User: A glutamate lies among leucines, phenylalanines and prolines at this site on a DUF192 domain-containing protein. How do mutations in an antibody Fv fare against it?

The target is: MFRRSVPDGYALVFPFDGADTQWLHMLFVPFAIDALWLVDGEVRKRKRLAPFVGLGRGRADTVVELPAGAADGVSVGDEVRLVE

The starting Fv is: VH: QVQLQESGPGLVKPSETLSLTCTVSGGSMNSLFKLWGWIRQPPGKGLEWIGSISSSGRAMYNPSLKSRVTISVDTSKNQFSLKMNSMTAADTAVYYCARIYLFRSPSSGGHYDLYFDYWGQGTLVTVSS VL: QSALTQPPSVSGAPGQRVAISCTGSSASIGGGYSVHWYQQLPRTAPKLLIYGSNKRPSGVPDRFSGSQSGTSASLVITGLQPEDEADYFCQSADVIRGRLVFGTGTKVTVL

Computed backbone of the complex, before any changes:
């Protein structure tokens, strides 16, 4: 398991109350992103979402969205923390 | 703080092509969760979104204008541009460039919301025969 | 007509409360897309006033507030000031038509 740090303002972070299935849509979004579904800070899913049509779902209490390519070194099971 | 400034001709003849440039200063266009957009406002009337473009050059257009609009970007110059073909008197308007901020909240059902957080001062384009 | 519908004008005396409605559809406001508001002073560019339905950017006085419910949103100005005389536009997205949409605009007159 690897710890990862993401600079403030580089990613979008969406916390939820408890873990549940979380859907992400790319409507009106003309660029790709890398998405991480986290439970208790641990990556449960990583997916690249395509422009406009990208769709992803996963169990998460937190979702992290990054520039496409930024999660290339991230594996399921890694721990992710936001640092400033 | 980001600033946007439109430049281009203020007068266009009917059937000709409008060409406008927006110069971005005070920040880079390479921010991922921003788009760059064009909006117009006919005198005394409301606002109409024309289209927007990402820093990677992928654009989205208002379907009502899509057949005659092209938006492009040159991030090395911190500029993006608008071309609109086949101009008519109905296209007379103030043209604004703006930055679009993308936001996704837990309650948004998995969509982004898009809003225009910085605007240029606008440039009047008159289409006159 | 695909724009978000606003009243053409509202008016109030200094210190009063005015409200501006913004009505959309299930494809826009009712679909979970937030409403954003812009103030346009005479002969100037629009300026972001409210985003995400009810959030104020830095520098916007707290006498401006927004809310959203169902297919409608509202901008409220309390303690109306002479400098609030402007046009106000709401904005959201329309997923059926595939575009960003603005409201028809409301002129606020301070009496």
């Amino acid at each position: 398991m690897f710890r990862r740090s993401v600079p403030d303002g580089y990613a979008l972070v969406f916390p939820f109350d408890g873990a549940d299935t979380q859907w992400l849509h790319m409507l009106f979004v003309p660029f790709a992103i890398d998405a991480l579904w986290l439970v208790d800070g641990e990556v449960r899913k990583r997916k690249r979402l395509a422009p406009f049509v990208g769709l992803g779902r996963g169990r998460a209490d937190t979702v992290v969205e990054l520039p496409a390519g930024a999660a290339d070194g991230v594996s399921v099971g890694d721990e992710v923390r936001l640092v400033e | 703080q980001v600033q946007l400034q439109e430049s281009g001709p203020g007068l266009v003849k009917p059937s000709e092509t409008l060409s406008l440039t927006c110069t971005v200063s005070g920040g880079s266009m390479n921010s991922l969760f921003k788009l760059w957009g064009w909006i117009r406002q006919p005198p005394g009337k409301g606002l109409e979104w024309i289209g927007s473009i990402s820093s990677s050059g992928r654009a989205m257009y208002n379907p009502s204008l899509k057949s005659r609009v092209t938006i492009s970007v040159d991030t090395s110059k911190n500029q993006f541009s608008l071309k609109m073909n086949s101009m008519t008197a109905a296209d007379t308007a103030v043209y604004y460039c703006a930055r679009i901020y993308l936001f996704r909240s837990p309650s948004s059902g998995g969509h982004y919301d898009l809003y225009f957080d910085y605007w240029g001062q606008g440039t009047l384009v008159t289409v006159s025969s | 007509q695909s724009a978000l519908t606003q009243p053409p004008s509202v008016s109030g005396a200094p210190g009063q409360r005015v409200a501006i409605s913004c009505t959309g559809s299930s494809a826009s406001i009712g679909g979970g897309y937030s409403v954003h508001w812009y103030q346009q002073l005479p002969r100037t560019a629009p300026k972001l006033l409210i985003y995400g339905s009810n959030k104020r950017p830095s520098g916007v006085p707290d006498r401006f507030s927004g809310s959203q419910s169902g297919t409608s949103a509202s901008l409220v100005i309390t303690g109306l000031q002479p400098e609030d005389e402007a046009d106000y536009f709401c904005q959201s997205a329309d997923v059926i038509r595939g575009r960003l949409v603005f409201g028809t605009g409301t002129k606020v007159t301070v009496l």

Expert: All structures and binding outcomes here are computed predictions, not measurements. Numbering runs sequentially along each chain, without an antibody scheme. Each step is compared with the parent sequence, the best design so far.

User: The first step changes heavy leucine 114 to glycine and light glycine 98 to aspartate. Leu114 packs against target Phe28, which Gly98 only grazes. What happens?

Expert: Predicted binding is weaker, and no reliable pose emerges. Removing a greasy side chain or placing a charge beside Phe28 could each be responsible.

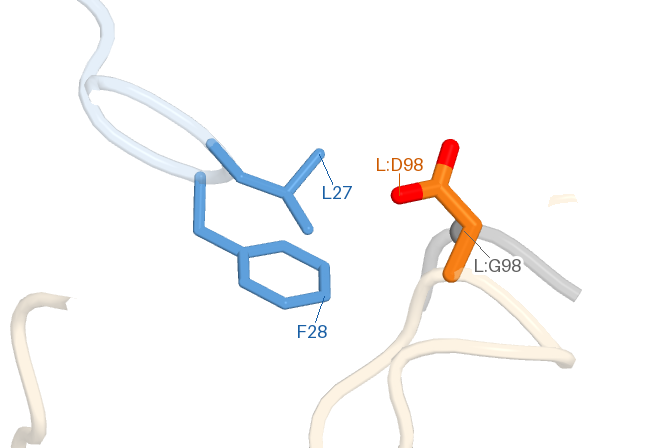
Light glycine 98 to aspartate near target Leu27 and Phe28, with the old side chain gray, the new orange and the target blue. Dashes in these pictures mark polar contacts in a single prediction; only those that persist from model to model count as bonds in the text.

User: What about heavy histidine 111 to asparagine with light aspartate 94 to methionine? The originals brush target His25 and Phe28, respectively.

Expert: The pair underperforms in silico and has no trustworthy pose. Such faint original contacts do not explain why.

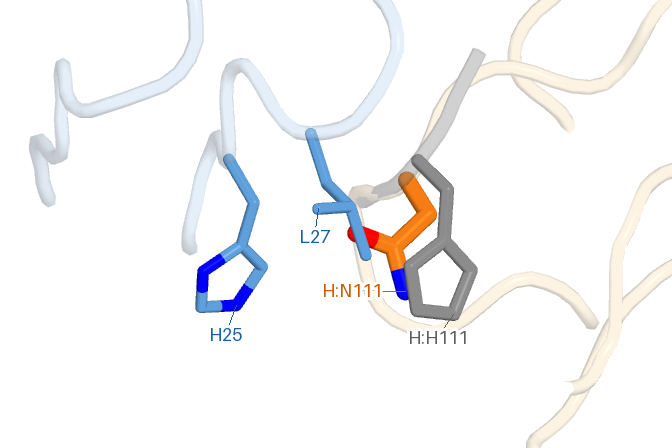
Heavy histidine 111 to asparagine near target His25 and Leu27.

User: Next come heavy leucine 35 to proline and light glycine 98 to tyrosine. Leu35 rests on target Pro30 and Phe31, while Gly98 skims Phe28.

Expert: Predicted binding is about level, so the parent sequence stays. Pro35 only brushes Phe31, Tyr98 grazes target Leu27, Phe28 and Phe52, and heavy Leu102 leaves target Val29. Leu35's packing may be dispensable.

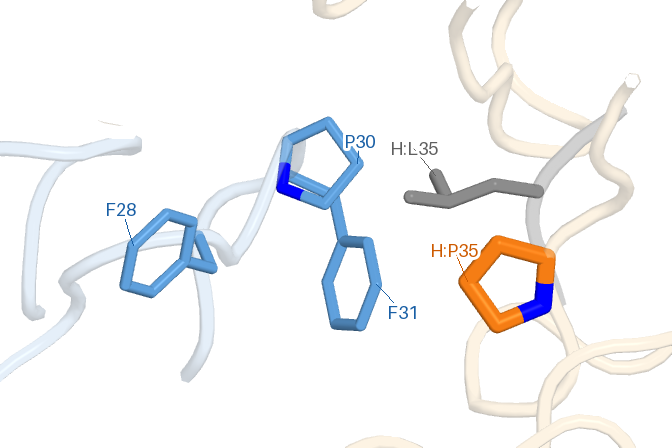
Heavy leucine 35 to proline near target Phe28, Pro30 and Phe31.

User: And heavy alanine 59 to threonine with heavy arginine 104 to glutamate? Ala59 hardly reaches target Phe52. Arg104 packs on target Phe14 and Leu24, hydrogen-bonds to His25's backbone and salt-bridges Glu65.

Expert: This variant is less likely to bind, by the model, and its placement is uncertain. Glutamate would plausibly repel Glu65, though Thr59 may contribute.

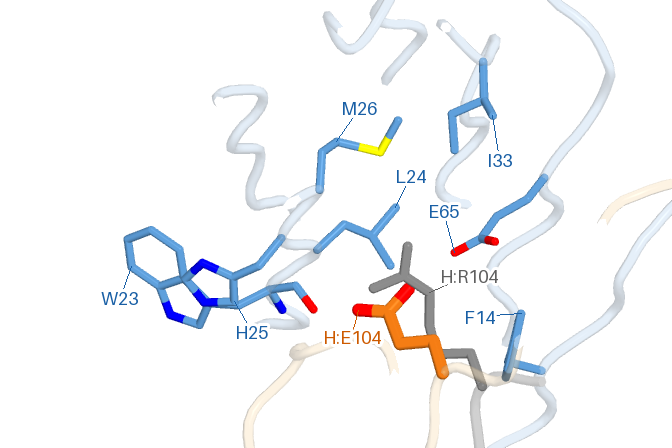
Heavy arginine 104 to glutamate near target Phe14, Leu24, His25 and Glu65.

User: Take heavy phenylalanine 33 to lysine and heavy glycine 110 to asparagine. Phe33 sits against target Leu12, Phe31, Ile33 and Glu65, and Gly110 bonds backbone to backbone with target His25.

Expert: Together they are predicted to destabilize the complex, leaving no dependable pose. Lysine may suit this largely hydrophobic patch poorly, and asparagine may strain the glycine-rich loop.

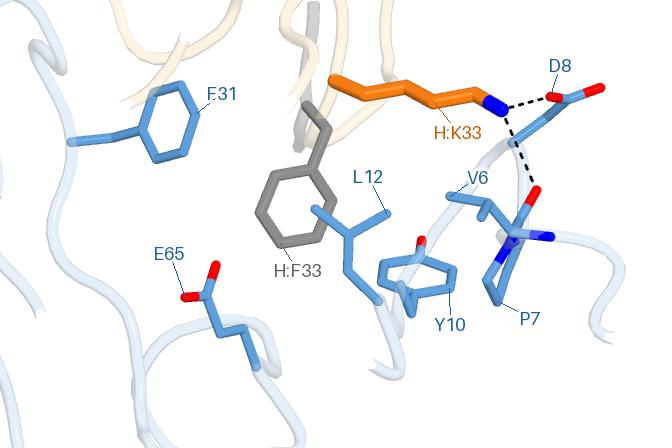
Heavy phenylalanine 33 to lysine near target Leu12, Phe31 and Glu65.

User: How about heavy phenylalanine 33 to tyrosine, in that same patch, with heavy arginine 58 to serine? Arg58 lies on target Pro30 and Pro51.

Expert: The model sees little difference, and neither is kept. Tyr33 still packs on Leu12 and Phe31 and hydrogen-bonds to Glu65's backbone. Ser58 touches Pro30 and bonds to its backbone. Retaining an aromatic ring probably preserves the fit.

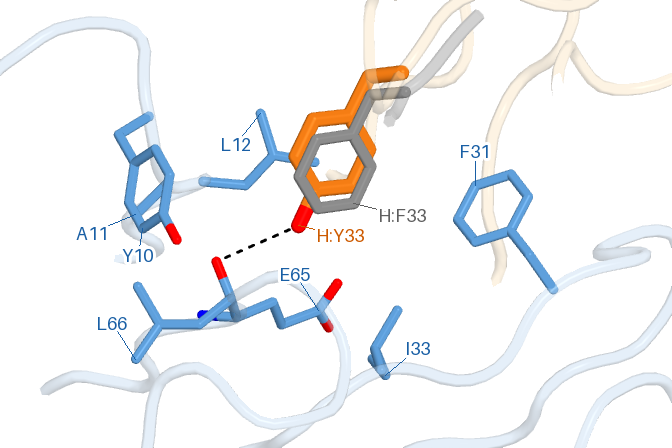
Heavy phenylalanine 33 to tyrosine near target Leu12, Phe31, Ile33 and Glu65.

User: Now heavy leucine 32 to glutamate accompanies heavy arginine 104 to glutamate. Leu32 contacts target Phe31 and Pro67, and Arg104 pairs with target Glu65.

Expert: Modeled binding is weaker, with no convincing pose. Both variants carrying Glu104 fall behind, which fits charge repulsion, although neither isolates it.

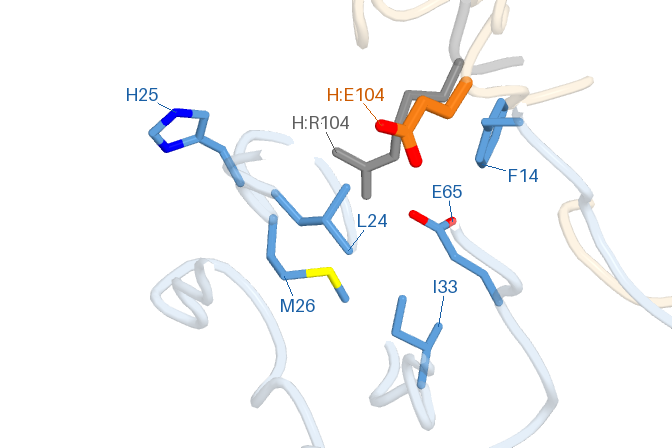
Heavy arginine 104 to glutamate, laid onto the earlier design's pose, near target Phe14, Leu24 and Glu65.

User: What follows from heavy phenylalanine 33 to isoleucine and heavy tyrosine 112 to phenylalanine? Both originals touch target Leu12. Tyr112 also packs on target Val29 and hydrogen-bonds to Glu65.

Expert: The variant underperforms in silico and cannot be placed confidently. It gives up both the ring at 33 and Glu65's polar partner at 112, and either loss could matter.

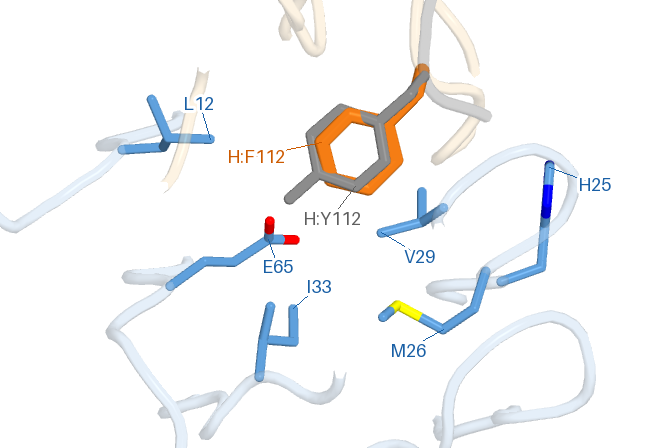
Heavy tyrosine 112 to phenylalanine near target Leu12, Val29 and Glu65.

User: Consider heavy leucine 32 to isoleucine and heavy leucine 35 to phenylalanine. Both leucines meet target Phe31, with Leu32 also on Pro67 and Leu35 on Pro30.

Expert: Predicted binding hardly moves, so the parent sequence stands. Ile32 trades Phe31 for target Tyr10, and Phe35 keeps leucine's partners. Heavy Phe33 and Ser54 gain contacts while heavy Arg104 loses some, perhaps balancing out.

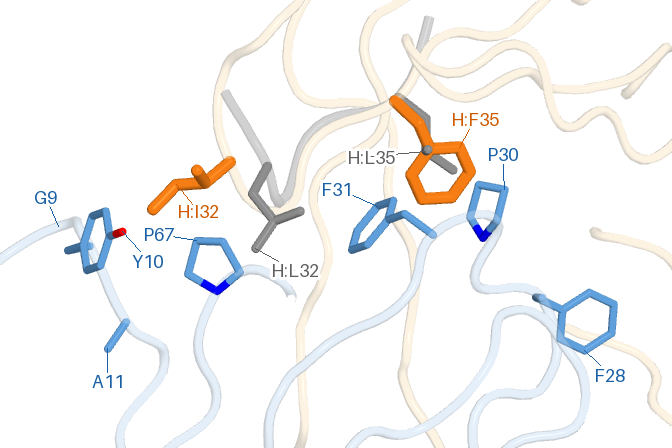
Heavy leucine 32 to isoleucine and leucine 35 to phenylalanine near target Tyr10, Pro30, Phe31 and Pro67.

User: And heavy leucine 32 to threonine with heavy histidine 111 to glycine? Leu32 leans on target Phe31 and Pro67, while His111 grazes target His25.

Expert: This pair outperforms in silico and becomes the parent sequence. Thr32 keeps both contacts, the backbones of heavy Gly111 and Ser108 hydrogen-bond to His25, and heavy Phe33 reaches target Leu66. Glycine may let the loop settle in a way histidine and asparagine do not, but Thr32 could share the credit.

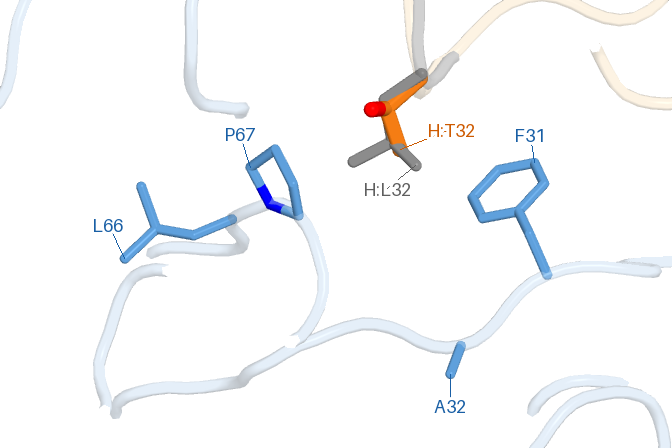
Heavy leucine 32 to threonine near target Phe31 and Pro67.

User: Next are heavy leucine 35 to phenylalanine and heavy glycine 109 to leucine. Leu35 covers target Pro30 and Phe31, and Gly109 skims target Trp23 and His25.

Expert: The prediction is essentially unchanged, and neither carries forward. Phe35 keeps the same partners, and Leu109 only brushes His25. Heavy Ser54 gains a bond to Pro30's backbone, while heavy Arg104 and Ser108 lose theirs to His25. Extra bulk seems to add little.

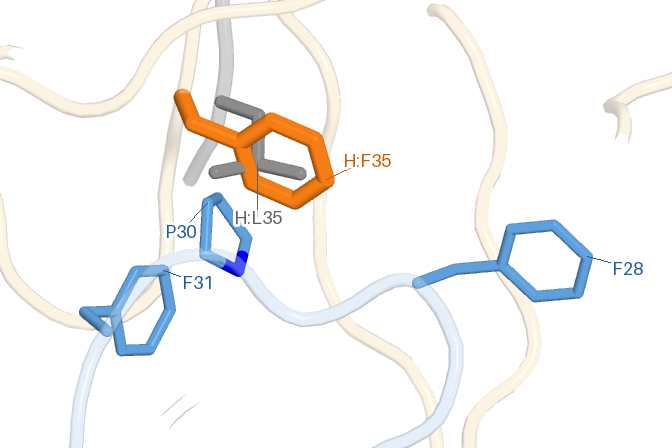
Heavy leucine 35 to phenylalanine near target Phe28, Pro30 and Phe31.

User: What about heavy phenylalanine 33 to arginine and light aspartate 94 to tryptophan? Phe33 nestles among target Leu12, Phe31, Ile33, Glu65 and Leu66, while Asp94 hardly touches Phe28.

Expert: Predicted binding is far weaker, without a credible pose. Even with Glu65 nearby, arginine probably cannot replace the ring's packing. Bulky Trp94 may also interfere.

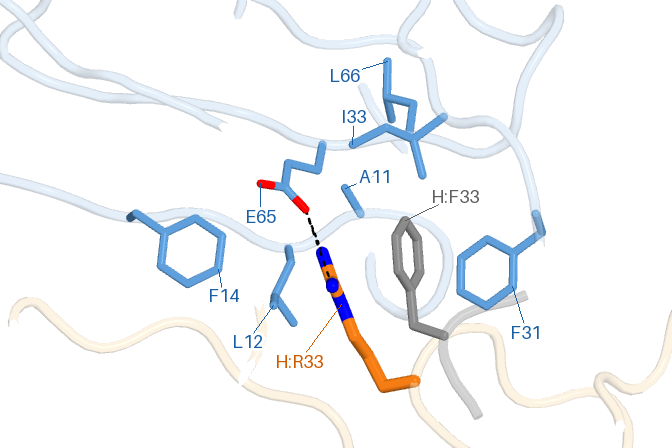
Heavy phenylalanine 33 to arginine near target Leu12, Phe31, Ile33, Glu65 and Leu66.

User: Then come heavy arginine 58 to leucine and heavy tyrosine 112 to lysine. Arg58 packs against target Pro30 and Pro51. Tyr112 touches target Val29 and hydrogen-bonds to Glu65.

Expert: They are predicted to stabilize the complex, and both join the parent sequence. Leu58 keeps the proline contacts, and heavy Ser54 bonds to Pro30's backbone. Lys112 packs on target Leu12 and Val29 and salt-bridges Glu65, while heavy Arg104 loses that bridge and its His25 bond. Lysine's greasy stem and charged tip plausibly suit this mixed surface, though Leu58 may help too.

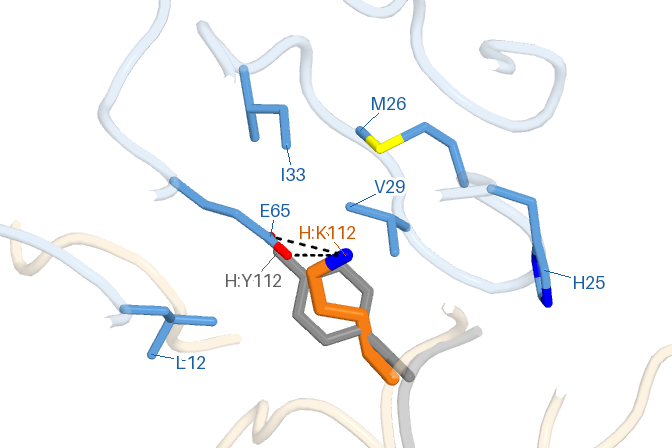
Heavy lysine 112 in place of tyrosine near target Leu12, Val29 and Glu65.

User: How do heavy arginine 104 to phenylalanine and light tyrosine 33 to valine fare? Arg104 now lies against target Phe14, Phe16 and Leu24 and bonds to Trp23's backbone. Light Tyr33 packs on target Phe28.

Expert: By the model, this variant is far less likely to bind. Phe104 packs on target Leu12, Leu24, Val29, Ile33 and Glu65, but heavy Ser108 and Gly110 lose their His25 bonds, and light Val33 makes no lasting contact. A shifted loop, a less covered Phe28 or both may explain it.

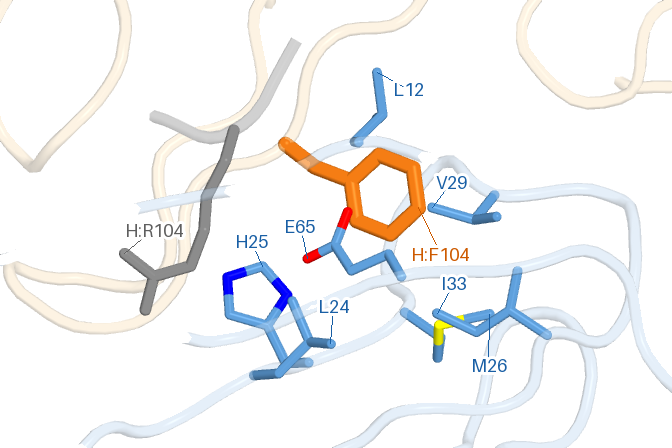
Heavy arginine 104 to phenylalanine near target Leu12, Leu24, His25, Val29 and Glu65.

User: Take heavy serine 31 to methionine and heavy lysine 34 to arginine. Neither original touches the target consistently.

Expert: Predicted binding is stronger, making this the parent sequence. Met31 packs on target Gly9, Arg34 salt-bridges target Asp8, and heavy Thr32 and Phe33 gain backbone bonds with Gly9. Together the mutations seem to extend the interface along this target loop.

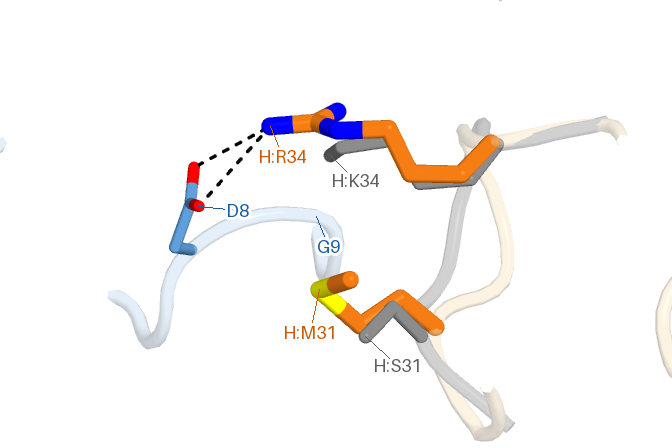
Heavy serine 31 to methionine and lysine 34 to arginine near target Asp8 and Gly9.

User: And heavy phenylalanine 33 to leucine with light tyrosine 33 to leucine? Heavy Phe33 spans target Gly9 through Leu12, plus Phe31, Ile33, Glu65 and Leu66. Light Tyr33 rests on target Phe28.

Expert: The pair underperforms by a wide margin in silico, with no settled pose. Leucine is hydrophobic but may lack the broad, flat face needed at either position.

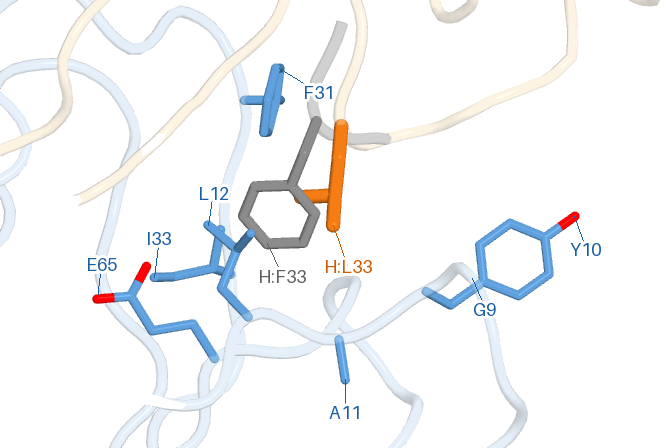
Heavy phenylalanine 33 to leucine near target Gly9, Leu12, Phe31, Ile33 and Glu65.

User: Which design comes out best, and what does this target want?

Expert: The best carries heavy Met31, Thr32, Arg34, Leu58, Gly111 and Lys112, with the light chain unchanged. Its predicted binding is far stronger than the start's, and its modeled interface is moderately confident.

Its sequence is: VH: QVQLQESGPGLVKPSETLSLTCTVSGGSMNMTFRLWGWIRQPPGKGLEWIGSISSSGLAMYNPSLKSRVTISVDTSKNQFSLKMNSMTAADTAVYYCARIYLFRSPSSGGGKDLYFDYWGQGTLVTVSS VL: QSALTQPPSVSGAPGQRVAISCTGSSASIGGGYSVHWYQQLPRTAPKLLIYGSNKRPSGVPDRFSGSQSGTSASLVITGLQPEDEADYFCQSADVIRGRLVFGTGTKVTVL

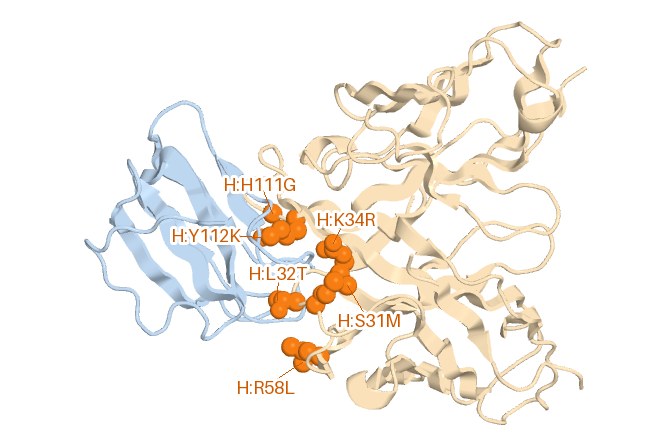
The final complex, with the target pale blue, the binder pale orange and side chains differing from the start as orange spheres.

The predictions favor an aromatic ring at heavy 33 against target Leu12 and Phe31, lysine at heavy 112 beside Glu65, and arginine at heavy 104 along Phe14 and Leu24. They favor glycines at heavy 110 and 111, whose backbones bond to His25, and methionine and arginine at heavy 31 and 34, facing Gly9 and Asp8. Leucine at heavy 58 suits the target's prolines, heavy Leu114 and light Tyr33 cover Phe28, and heavy 35 tolerates varied shapes.

Since mutations come in pairs, each preference is an inference. The model argues against charged or aliphatic replacements at heavy 33, glutamate or phenylalanine at heavy 104, and shrinking the side chains that cover target Phe28.